A lone methionine lies among the leucines, isoleucines and polar side chains of a largely helical site on subunit IIA of a gammaproteobacterial PTS lactose/cellobiose transporter. That site is the target of a 92-residue minibinder. All structures here are predicted, and every verdict on binding is computed from their interfaces rather than measured.

Target sequence: MDISLEDIVTELVVNGGFAKSKSIMAIQCAKKGLFSDADACIKEANEALLKAHQFQTHLLHEEANGNHVSNVSLVIVHGQDHLMNAITSRDLAIEMIDMYKLIHSK

Starting binder: SDEEEDARFAILLQAFRVFRRSLIATGKPPSPELEAIYEQIQAASSLEEQIDLAEQYAEVAAEEGFDEELIDDLRSVLEAYRRNLRRRRRRQ

A model of the two together, with the target as the first chain:
């Protein structure tokens, strides 16, 4: 399947953004003691990150086949940065949920 | 060309950082051996060195029981990059 590099980078940014948004929502739910809702938000974030990872794998195979010029490499790395940020946001949200569980348990 | 190899070097390095972050997100800290290889990857000076070290990382991660699907994805990408590198050497 021939997907433009710009489309792939867009998918990394969109799915990364969705995962970040859900991670923030999970923290907000946990702060209120709504842990079932917080867990559901993390599940959605994980699903978006799985999609983004699959697009990155596809991107890397297309790049390894040598079909694109090197002057778009900064755009690719930018998309990868968004994915990295989203993973970090999700990891921090999980830790904060755990902290709120402890706080709410007394 | 040097520009193309520089681009692939940068792209693979960032991809590896994402891969590593995703792999350790299971809540399992990386071993000292994995951390040592990661530092070597970050200090690598060539695409071939990156590929060699990332393959070592994947092997150790598999032995230590990390997520097999992520490891298989990494191996697949590294195979593609090595194939491309061999093709470019034949053109020189």
């Amino acid at each position: 399947m021939d997907i433009s590099l710009e489309d792939i980078v867009t998918e990394l940014v969109v799915n990364g953004g969705f995962a970040k948004s859900k991670s923030i929502m999970a923290i907000q739910c946990a702060k209120k003691g709504l842990f079932s809702d917080a867990d559901a938000c993390i599940k959605e974030a994980n699903e978006a990150l799985l999609k983004a990872h699959q697009f990155q794998t596809h991107l890397l195979h297309e790049e390894a086949n040598g079909n694109h010029v090197s002057n778009v490499s900064l755009v690719i790395v930018h998309g990868q940065d968004h994915l990295m940020n989203a993973i970090t946001s999700r990891d921090l949200a999980i830790e904060m949920i755990d902290m709120y569980k402890l706080i709410h348990s007394k | 060309s040097d520009e193309e190899e520089d681009a692939r070097f940068a792209i693979l390095l960032q991809a590896f950082r994402v891969f590593r972050r995703s792999l350790i997100a299971t809540g399992k800290p990386p071993s000292p051996e994995l951390e040592a290889i990661y530092e070597q990857i970050q200090a690598a000076s060539s695409l071939e060195e990156q590929i060699d070290l990332a393959e070592q990382y994947a092997e150790v991660a598999a032995e230590e029981g990390f997520d097999e699907e992520l490891i298989d994805d990494l191996r697949s990408v590294l195979e593609a990059y090595r194939r491309n590198l061999r093709r470019r050497r034949r053109r020189q």

The starting design meets the target mainly through its first and fourth helices. Each round alters the best design so far and is judged against it. Substitutions are always in the binder, and the target's residues are identified as such.

## Round 1: position 18

Val18→Asp is predicted to destabilize the complex severely. The valine, in the first helix, rests against target Gln56, Leu83 and Met84, while the variant has no reliable placement. Burying a charge in this largely nonpolar patch is probably costly.

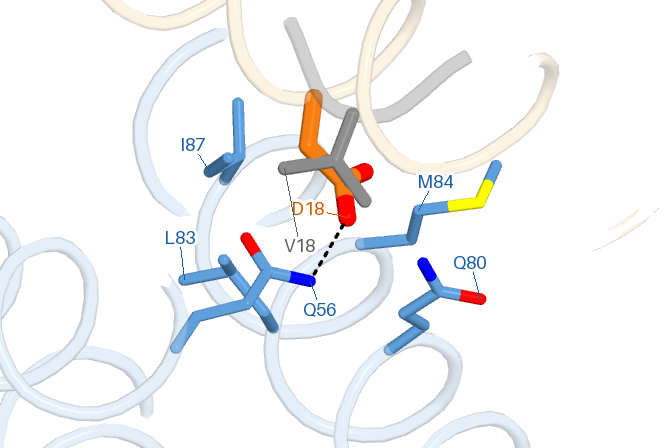
Val18→Asp near target Gln56, Leu83 and Met84, with the old side chain gray, the new one orange and target residues blue. These views use one predicted model apiece and draw its polar contacts as dashes; the text follows the consensus of the predictions, so the two can differ.

## Round 2: position 76

With Ser76→Arg, predicted binding is reduced. The serine, in the fourth helix, hydrogen-bonds to target His61. Arginine may be too long for that spot, though the variant's position is too uncertain to tell.

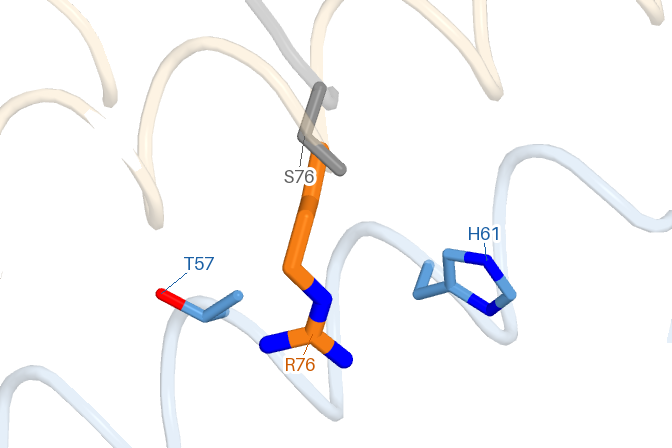
Ser76→Arg beside target Thr57 and His61.

## Round 3: position 73

Asp73→Gly is predicted to be harmless but brings no gain, and is not kept. The fourth helix gives up a hydrogen bond to target His53, and the glycine only grazes target Thr57. That bond appears dispensable.

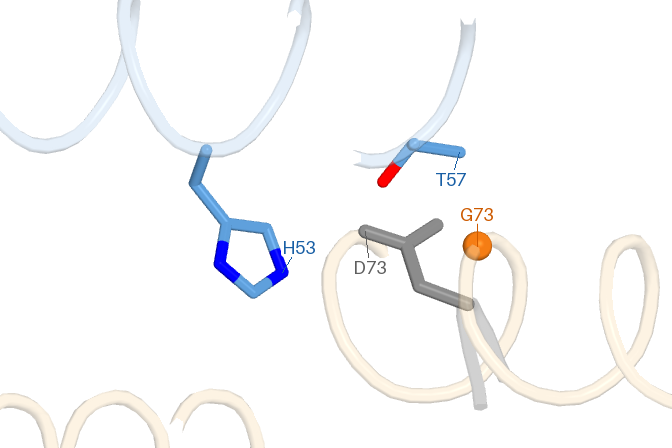
Asp73→Gly near target His53 and Thr57.

## Round 4: positions 8, 20 and 26

Arg8→Gln, Arg20→Phe and Thr26→Asn leave predicted binding essentially unchanged and are set aside. In the loop before the first helix, glutamine still lies against target Glu63 but loses arginine's salt bridge and hydrogen bond to it. The other two positions make no lasting contact. Binder Ser22 gains a hydrogen bond to target His53, which may offset the loss.

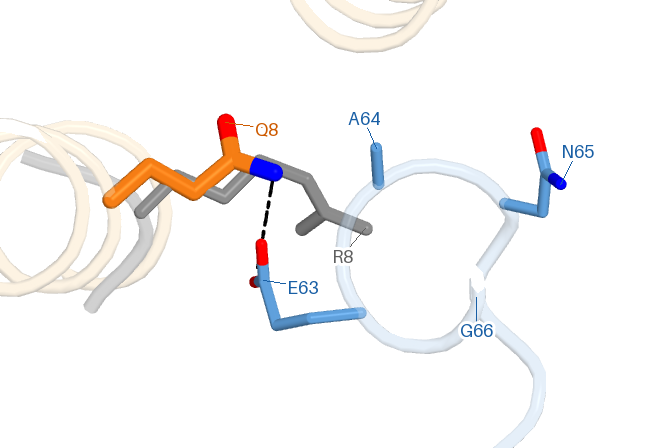
Arg8→Gln near target Glu63 and Ala64.

## Round 5: positions 10, 15 and 76

The combination of Ala10→Gly, Ala15→Arg and Ser76→Thr ranks far lower. No dependable complex emerges, and the three effects cannot be separated. One suspect is the large arginine, which replaces a first-helix methyl group lying directly against target Leu60.

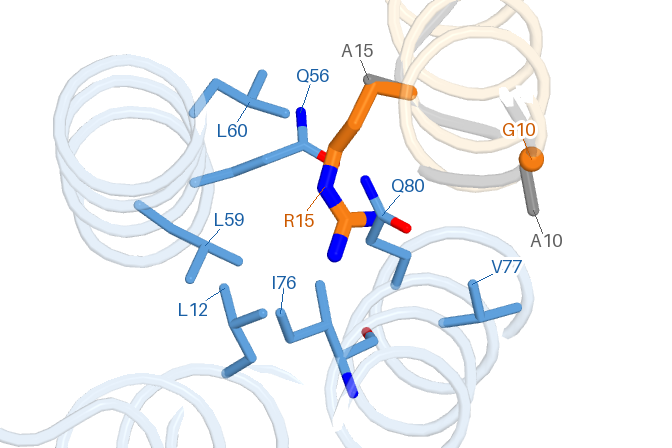
Ala15→Arg and Ala10→Gly, laid onto the earlier design's pose, near target Gln56, Leu60, Val77 and Gln80.

## Round 6: position 15

Ala15→Val alone is predicted to diminish binding sharply. Alanine fits against target Leu60, but with valine the binder cannot be docked convincingly. Although valine suits a leucine chemically, there seems to be no room for its branched side chain.

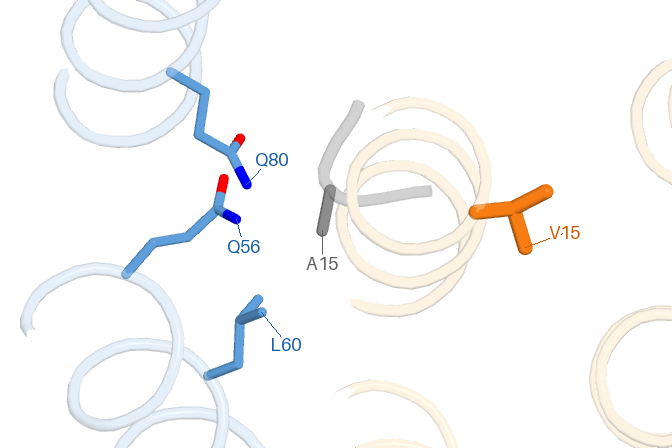
Ala15→Val, laid onto the earlier design's pose, near target Gln56, Leu60 and Gln80.

## Round 7: position 40

Gln40→Arg ranks about level, so the starting design stands. This second-helix position has no persistent contact with the target in either form, which probably explains why the added charge matters little.

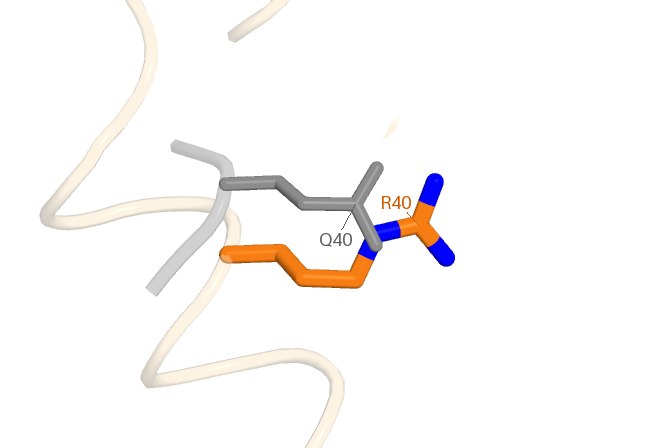
Gln40→Arg, with no target residue close enough to be drawn.

## Round 8: positions 7, 15 and 25

Ala7→Gly, Ala15→Gly and Ala25→Ser are together predicted to boost binding greatly, and all are carried forward. Position 7 exchanges its contact with target Ser70 for a faint one with target Ser73. Gly15 brushes target Gln56, Leu60 and Gln80, and Ser25, in the loop after the first helix, hydrogen-bonds to target Asp91. Binder Val18 now reaches target Gln80, while binder Arg8 loses its salt bridge. Removing the methyl at position 15 may let the helix settle closer, but this round cannot divide the credit.

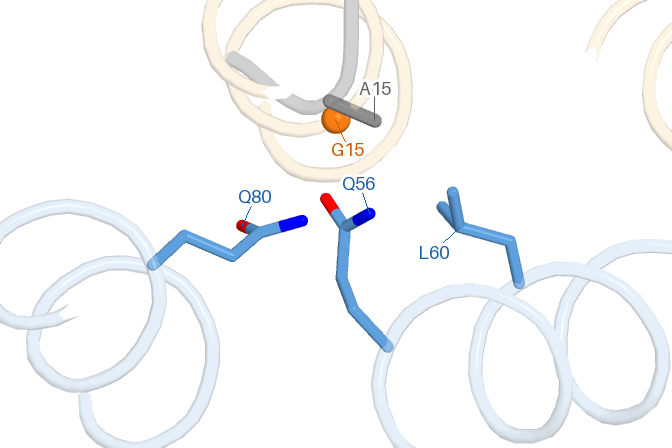
Ala15→Gly facing target Gln56, Leu60 and Gln80.

## Round 9: position 17

Arg17→Glu is predicted to be very harmful. Both side chains reach from the first helix to target Met84, but binder Arg21 loses its salt bridge to target Asp91. A negative charge is plausibly unwelcome on a surface bearing both that aspartate and target Asp81.

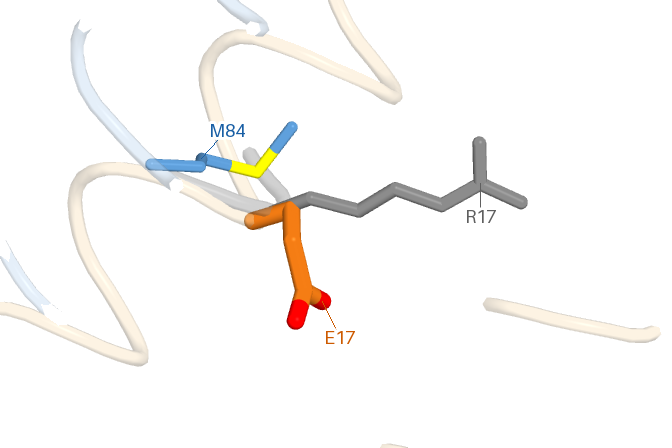
Arg17→Glu beside target Met84.

## Round 10: position 10

Predicted binding is much improved by Ala10→Pro, which joins the best design so far. Alanine hardly reaches target Val77, whereas proline sits against target Ser73. Binder Phe9 gains contact with target Glu63, and binder Ile11 with target Leu59 and Leu60. Proline restricts the backbone and often suits the start of a helix, so it may hold this segment in a shape that fits.

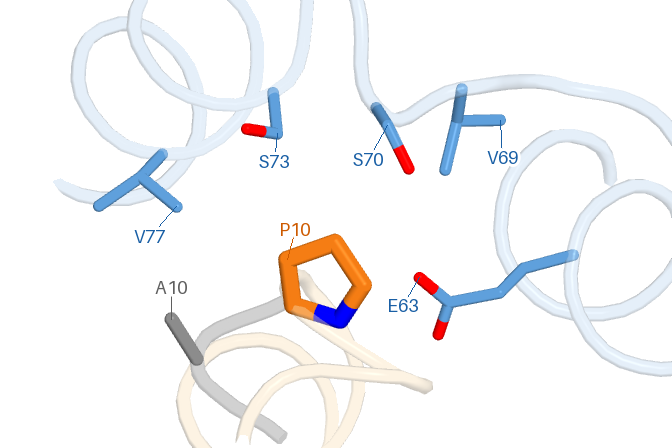
Ala10→Pro near target Glu63, Ser73 and Val77.

## Round 11: positions 10, 14 and 17

Pro10→Ile, Gln14→Ile and Arg17→Glu are predicted to destabilize the complex greatly, leaving no trustworthy pose. The proline is gone, as is a first-helix glutamine that hydrogen-bonds to target Asp81 and lies along target Val77, Gln80 and Met84. Glu17 is unfavorable even alone, so the cost of the isoleucines is unknown.

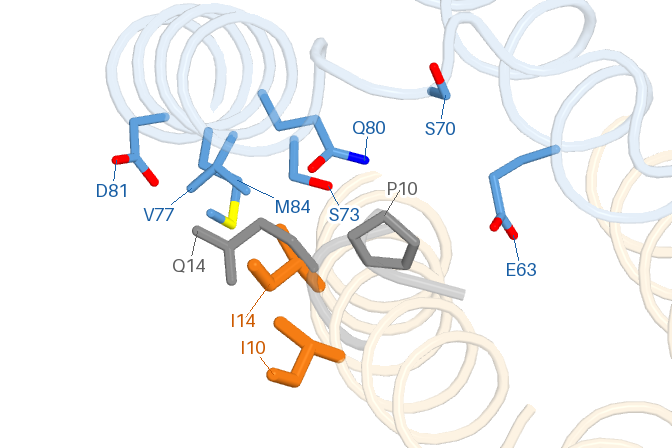
Gln14→Ile and Pro10→Ile near target Ser73, Val77, Gln80, Asp81 and Met84.

## Round 12: positions 11, 22 and 84

A variant with Ile11→Ser, Ser22→Asn and Asn84→Leu ranks lower. Ser11 hydrogen-bonds to target Glu63 and Ser73 but lacks isoleucine's contacts with target Leu59 and Leu60. Asn22 loses the hydrogen bond to target His53, and Leu84, in the fourth helix, touches target Ala64 without bonding to its backbone. The new polar contacts apparently do not repay these combined losses.

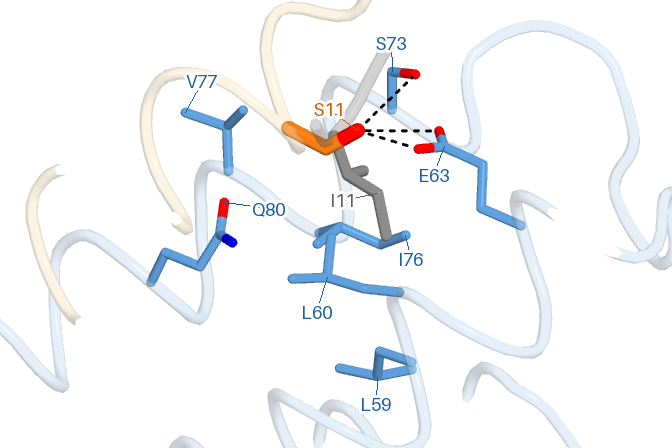
Ile11→Ser among target Leu59, Leu60, Glu63, Ser73 and Ile76.

## Round 13: position 15

Gly15→Ser is predicted to diminish binding steeply. Serine touches target Leu60 and hydrogen-bonds to target Gln80, but glycine's backbone bond to target Gln56 disappears. Binder Ile11 and Gln14 also lose contacts with target Gln80, suggesting that even a small side chain displaces the helix.

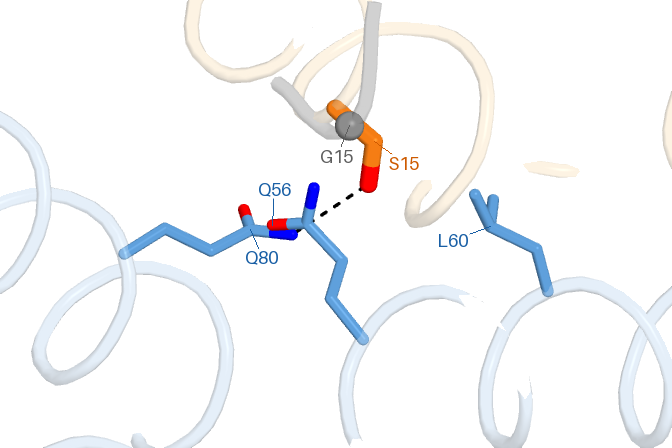
Gly15→Ser near target Gln56, Leu60 and Gln80.

## Round 14: positions 8, 10 and 21

With Arg8→Glu, Pro10→Ser and Arg21→Val, predicted binding is greatly reduced, and no credible arrangement is found. Arg21, in the first helix, stretches across target Met84, Ile87 and Thr88 and pairs with target Asp91, a reach and charge that valine lacks. Losing the proline or placing an acid near target Glu63 could also contribute.

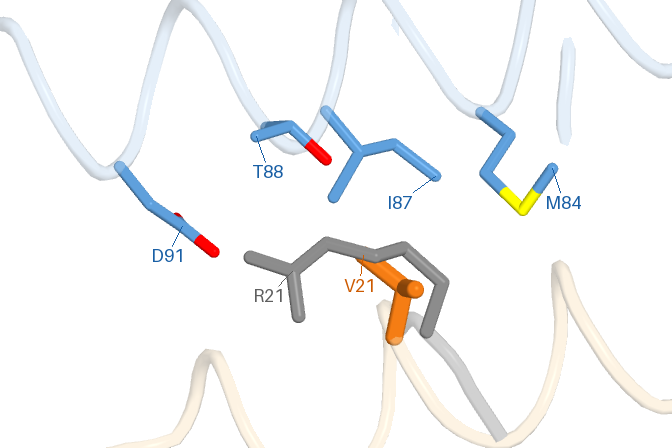
Arg21→Val near target Met84, Ile87, Thr88 and Asp91.

## Round 15: position 15

Gly15→Ala, a return to the starting residue, ranks far lower. The methyl meets target Gln56 and Leu60, but the backbone bond to that glutamine is lost, and binder Ile11 leaves target Leu59 and Leu60. This isolates the value of glycine in the present design: every larger residue tried here seems to obstruct a close fit.

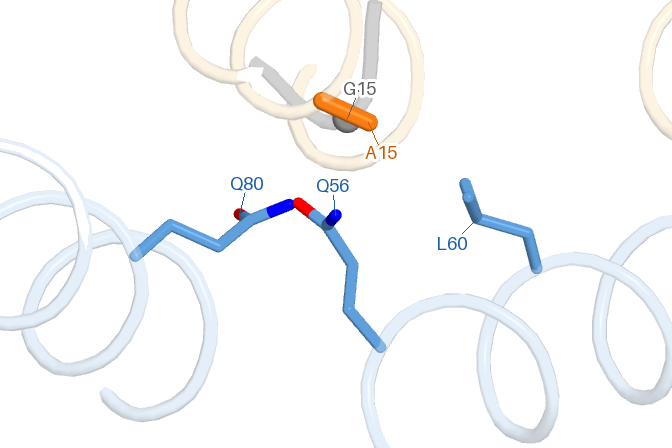
Gly15→Ala facing target Gln56, Leu60 and Gln80.

## Round 16: positions 14, 22 and 54

Gln14→Ile, Ser22→Gly and Ala54→Gly are predicted to be strongly harmful. The variant, which cannot be placed reliably, lacks the side chains that bond to target Asp81 and His53. Position 54, in the third helix, makes no regular contact, but two new glycines could loosen the binder's helices. No single cause is established.

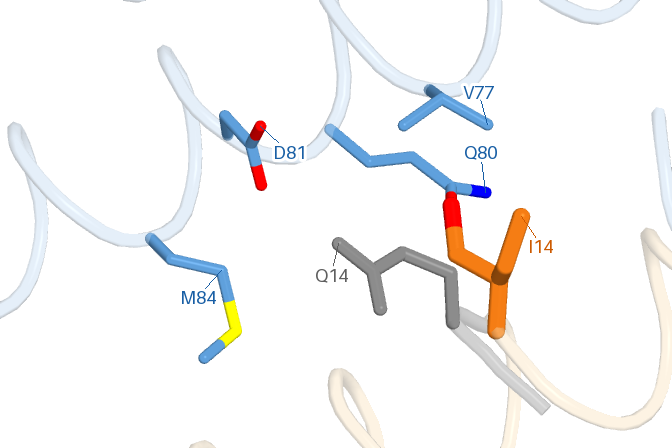
Gln14→Ile near target Val77, Gln80, Asp81 and Met84.

## Round 17: position 81

Tyr81→Phe is predicted to destabilize the complex substantially. The ring, on the fourth helix, still covers target Leu60, Glu63 and Ala64, but hydrogen bonds to that glutamate and the leucine's backbone are lost. Binder residues 9 to 11 shed contacts too, so the hydroxyl may help seat both helices.

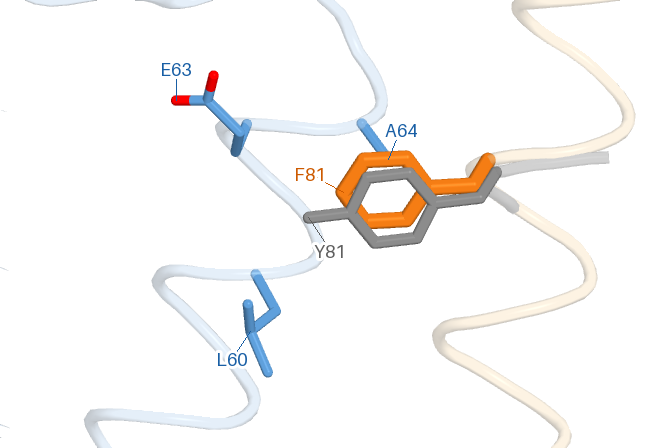
Tyr81→Phe against target Leu60, Glu63 and Ala64.

## Round 18: positions 21, 22 and 70

Arg21→Ile, Ser22→Ile and Leu70→Phe greatly diminish predicted binding. Both isoleucines touch target Ile87, and Ile22 and the fourth-helix Phe70 lie against target His53. However, the salt bridge to target Asp91 and the hydrogen bonds to target Thr88 and His53 vanish. Added nonpolar contact seems a poor exchange for these bonds, though the substitutions are only tested together.

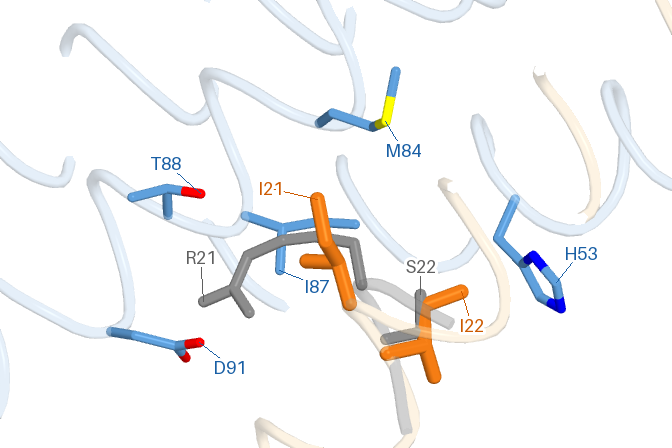
Arg21→Ile and Ser22→Ile near target His53, Ile87, Thr88 and Asp91.

## Round 19: positions 12, 70 and 81

The variant carrying Leu12→Ile, Leu70→Ile and Tyr81→Phe ranks much lower. Position 12, in the first helix, loses its backbone bond to target Glu63, and position 70 loses its slight contact with target His53. Phe81 again lacks tyrosine's hydrogen bonds and could account for the decline by itself.

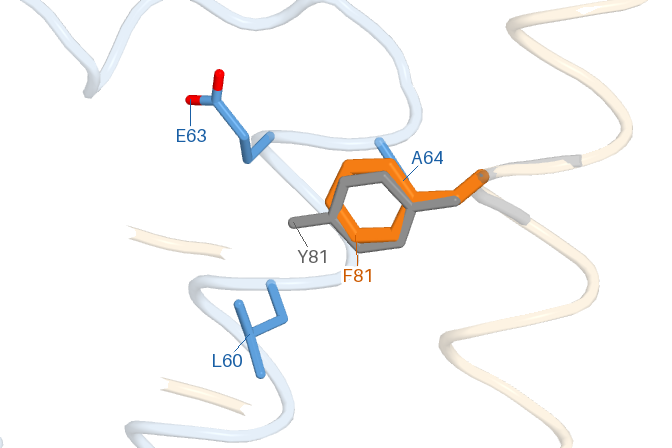
Tyr81→Phe beside target Leu60, Glu63 and Ala64.

## What the predictions favor

The best design overall comes from round 10 and carries Ala7→Gly, Ala10→Pro, Ala15→Gly and Ala25→Ser. It ranks far higher than the start, and its interface is predicted with confidence.

Final binder: SDEEEDGRFPILLQGFRVFRRSLISTGKPPSPELEAIYEQIQAASSLEEQIDLAEQYAEVAAEEGFDEELIDDLRSVLEAYRRNLRRRRRRQ

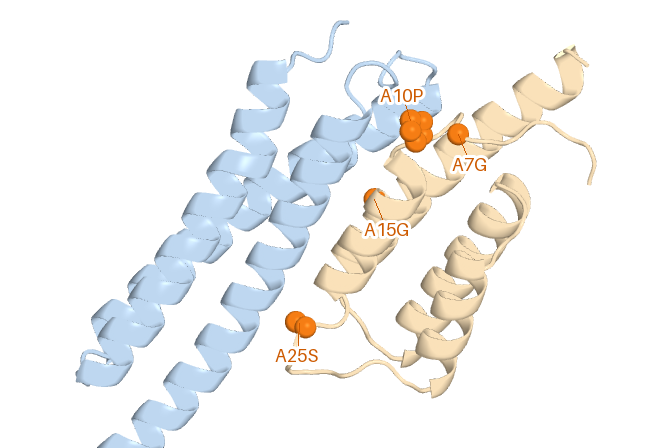
The whole final complex, with the target pale blue, the binder pale orange and side chains that differ from the start as orange spheres.

The predictions favor a first helix lying close against the target. Single substitutions support proline at binder position 10, glycine at 15 opposite target Gln56 and Leu60, and nonpolar valine at 18 against target Leu83 and Met84. They also favor arginine over glutamate at 17, and a tyrosine at 81 whose hydroxyl can bond near target Glu63.

Less direct evidence, from combined substitutions, supports hydrophobic Ile11 against target Leu59, Leu60 and Ile76, with polar partners nearby: Gln14 for target Asp81, Arg21 for target Thr88 and Asp91, and Ser22 for target His53. Binder positions 8, 40 and 73 appear more tolerant, at least in the starting design.

The changes to avoid are any side chain at binder position 15, an acid at 17 or 18, arginine at 76, loss of the hydroxyl at 81, and wholesale replacement of the polar contacts with hydrophobic ones.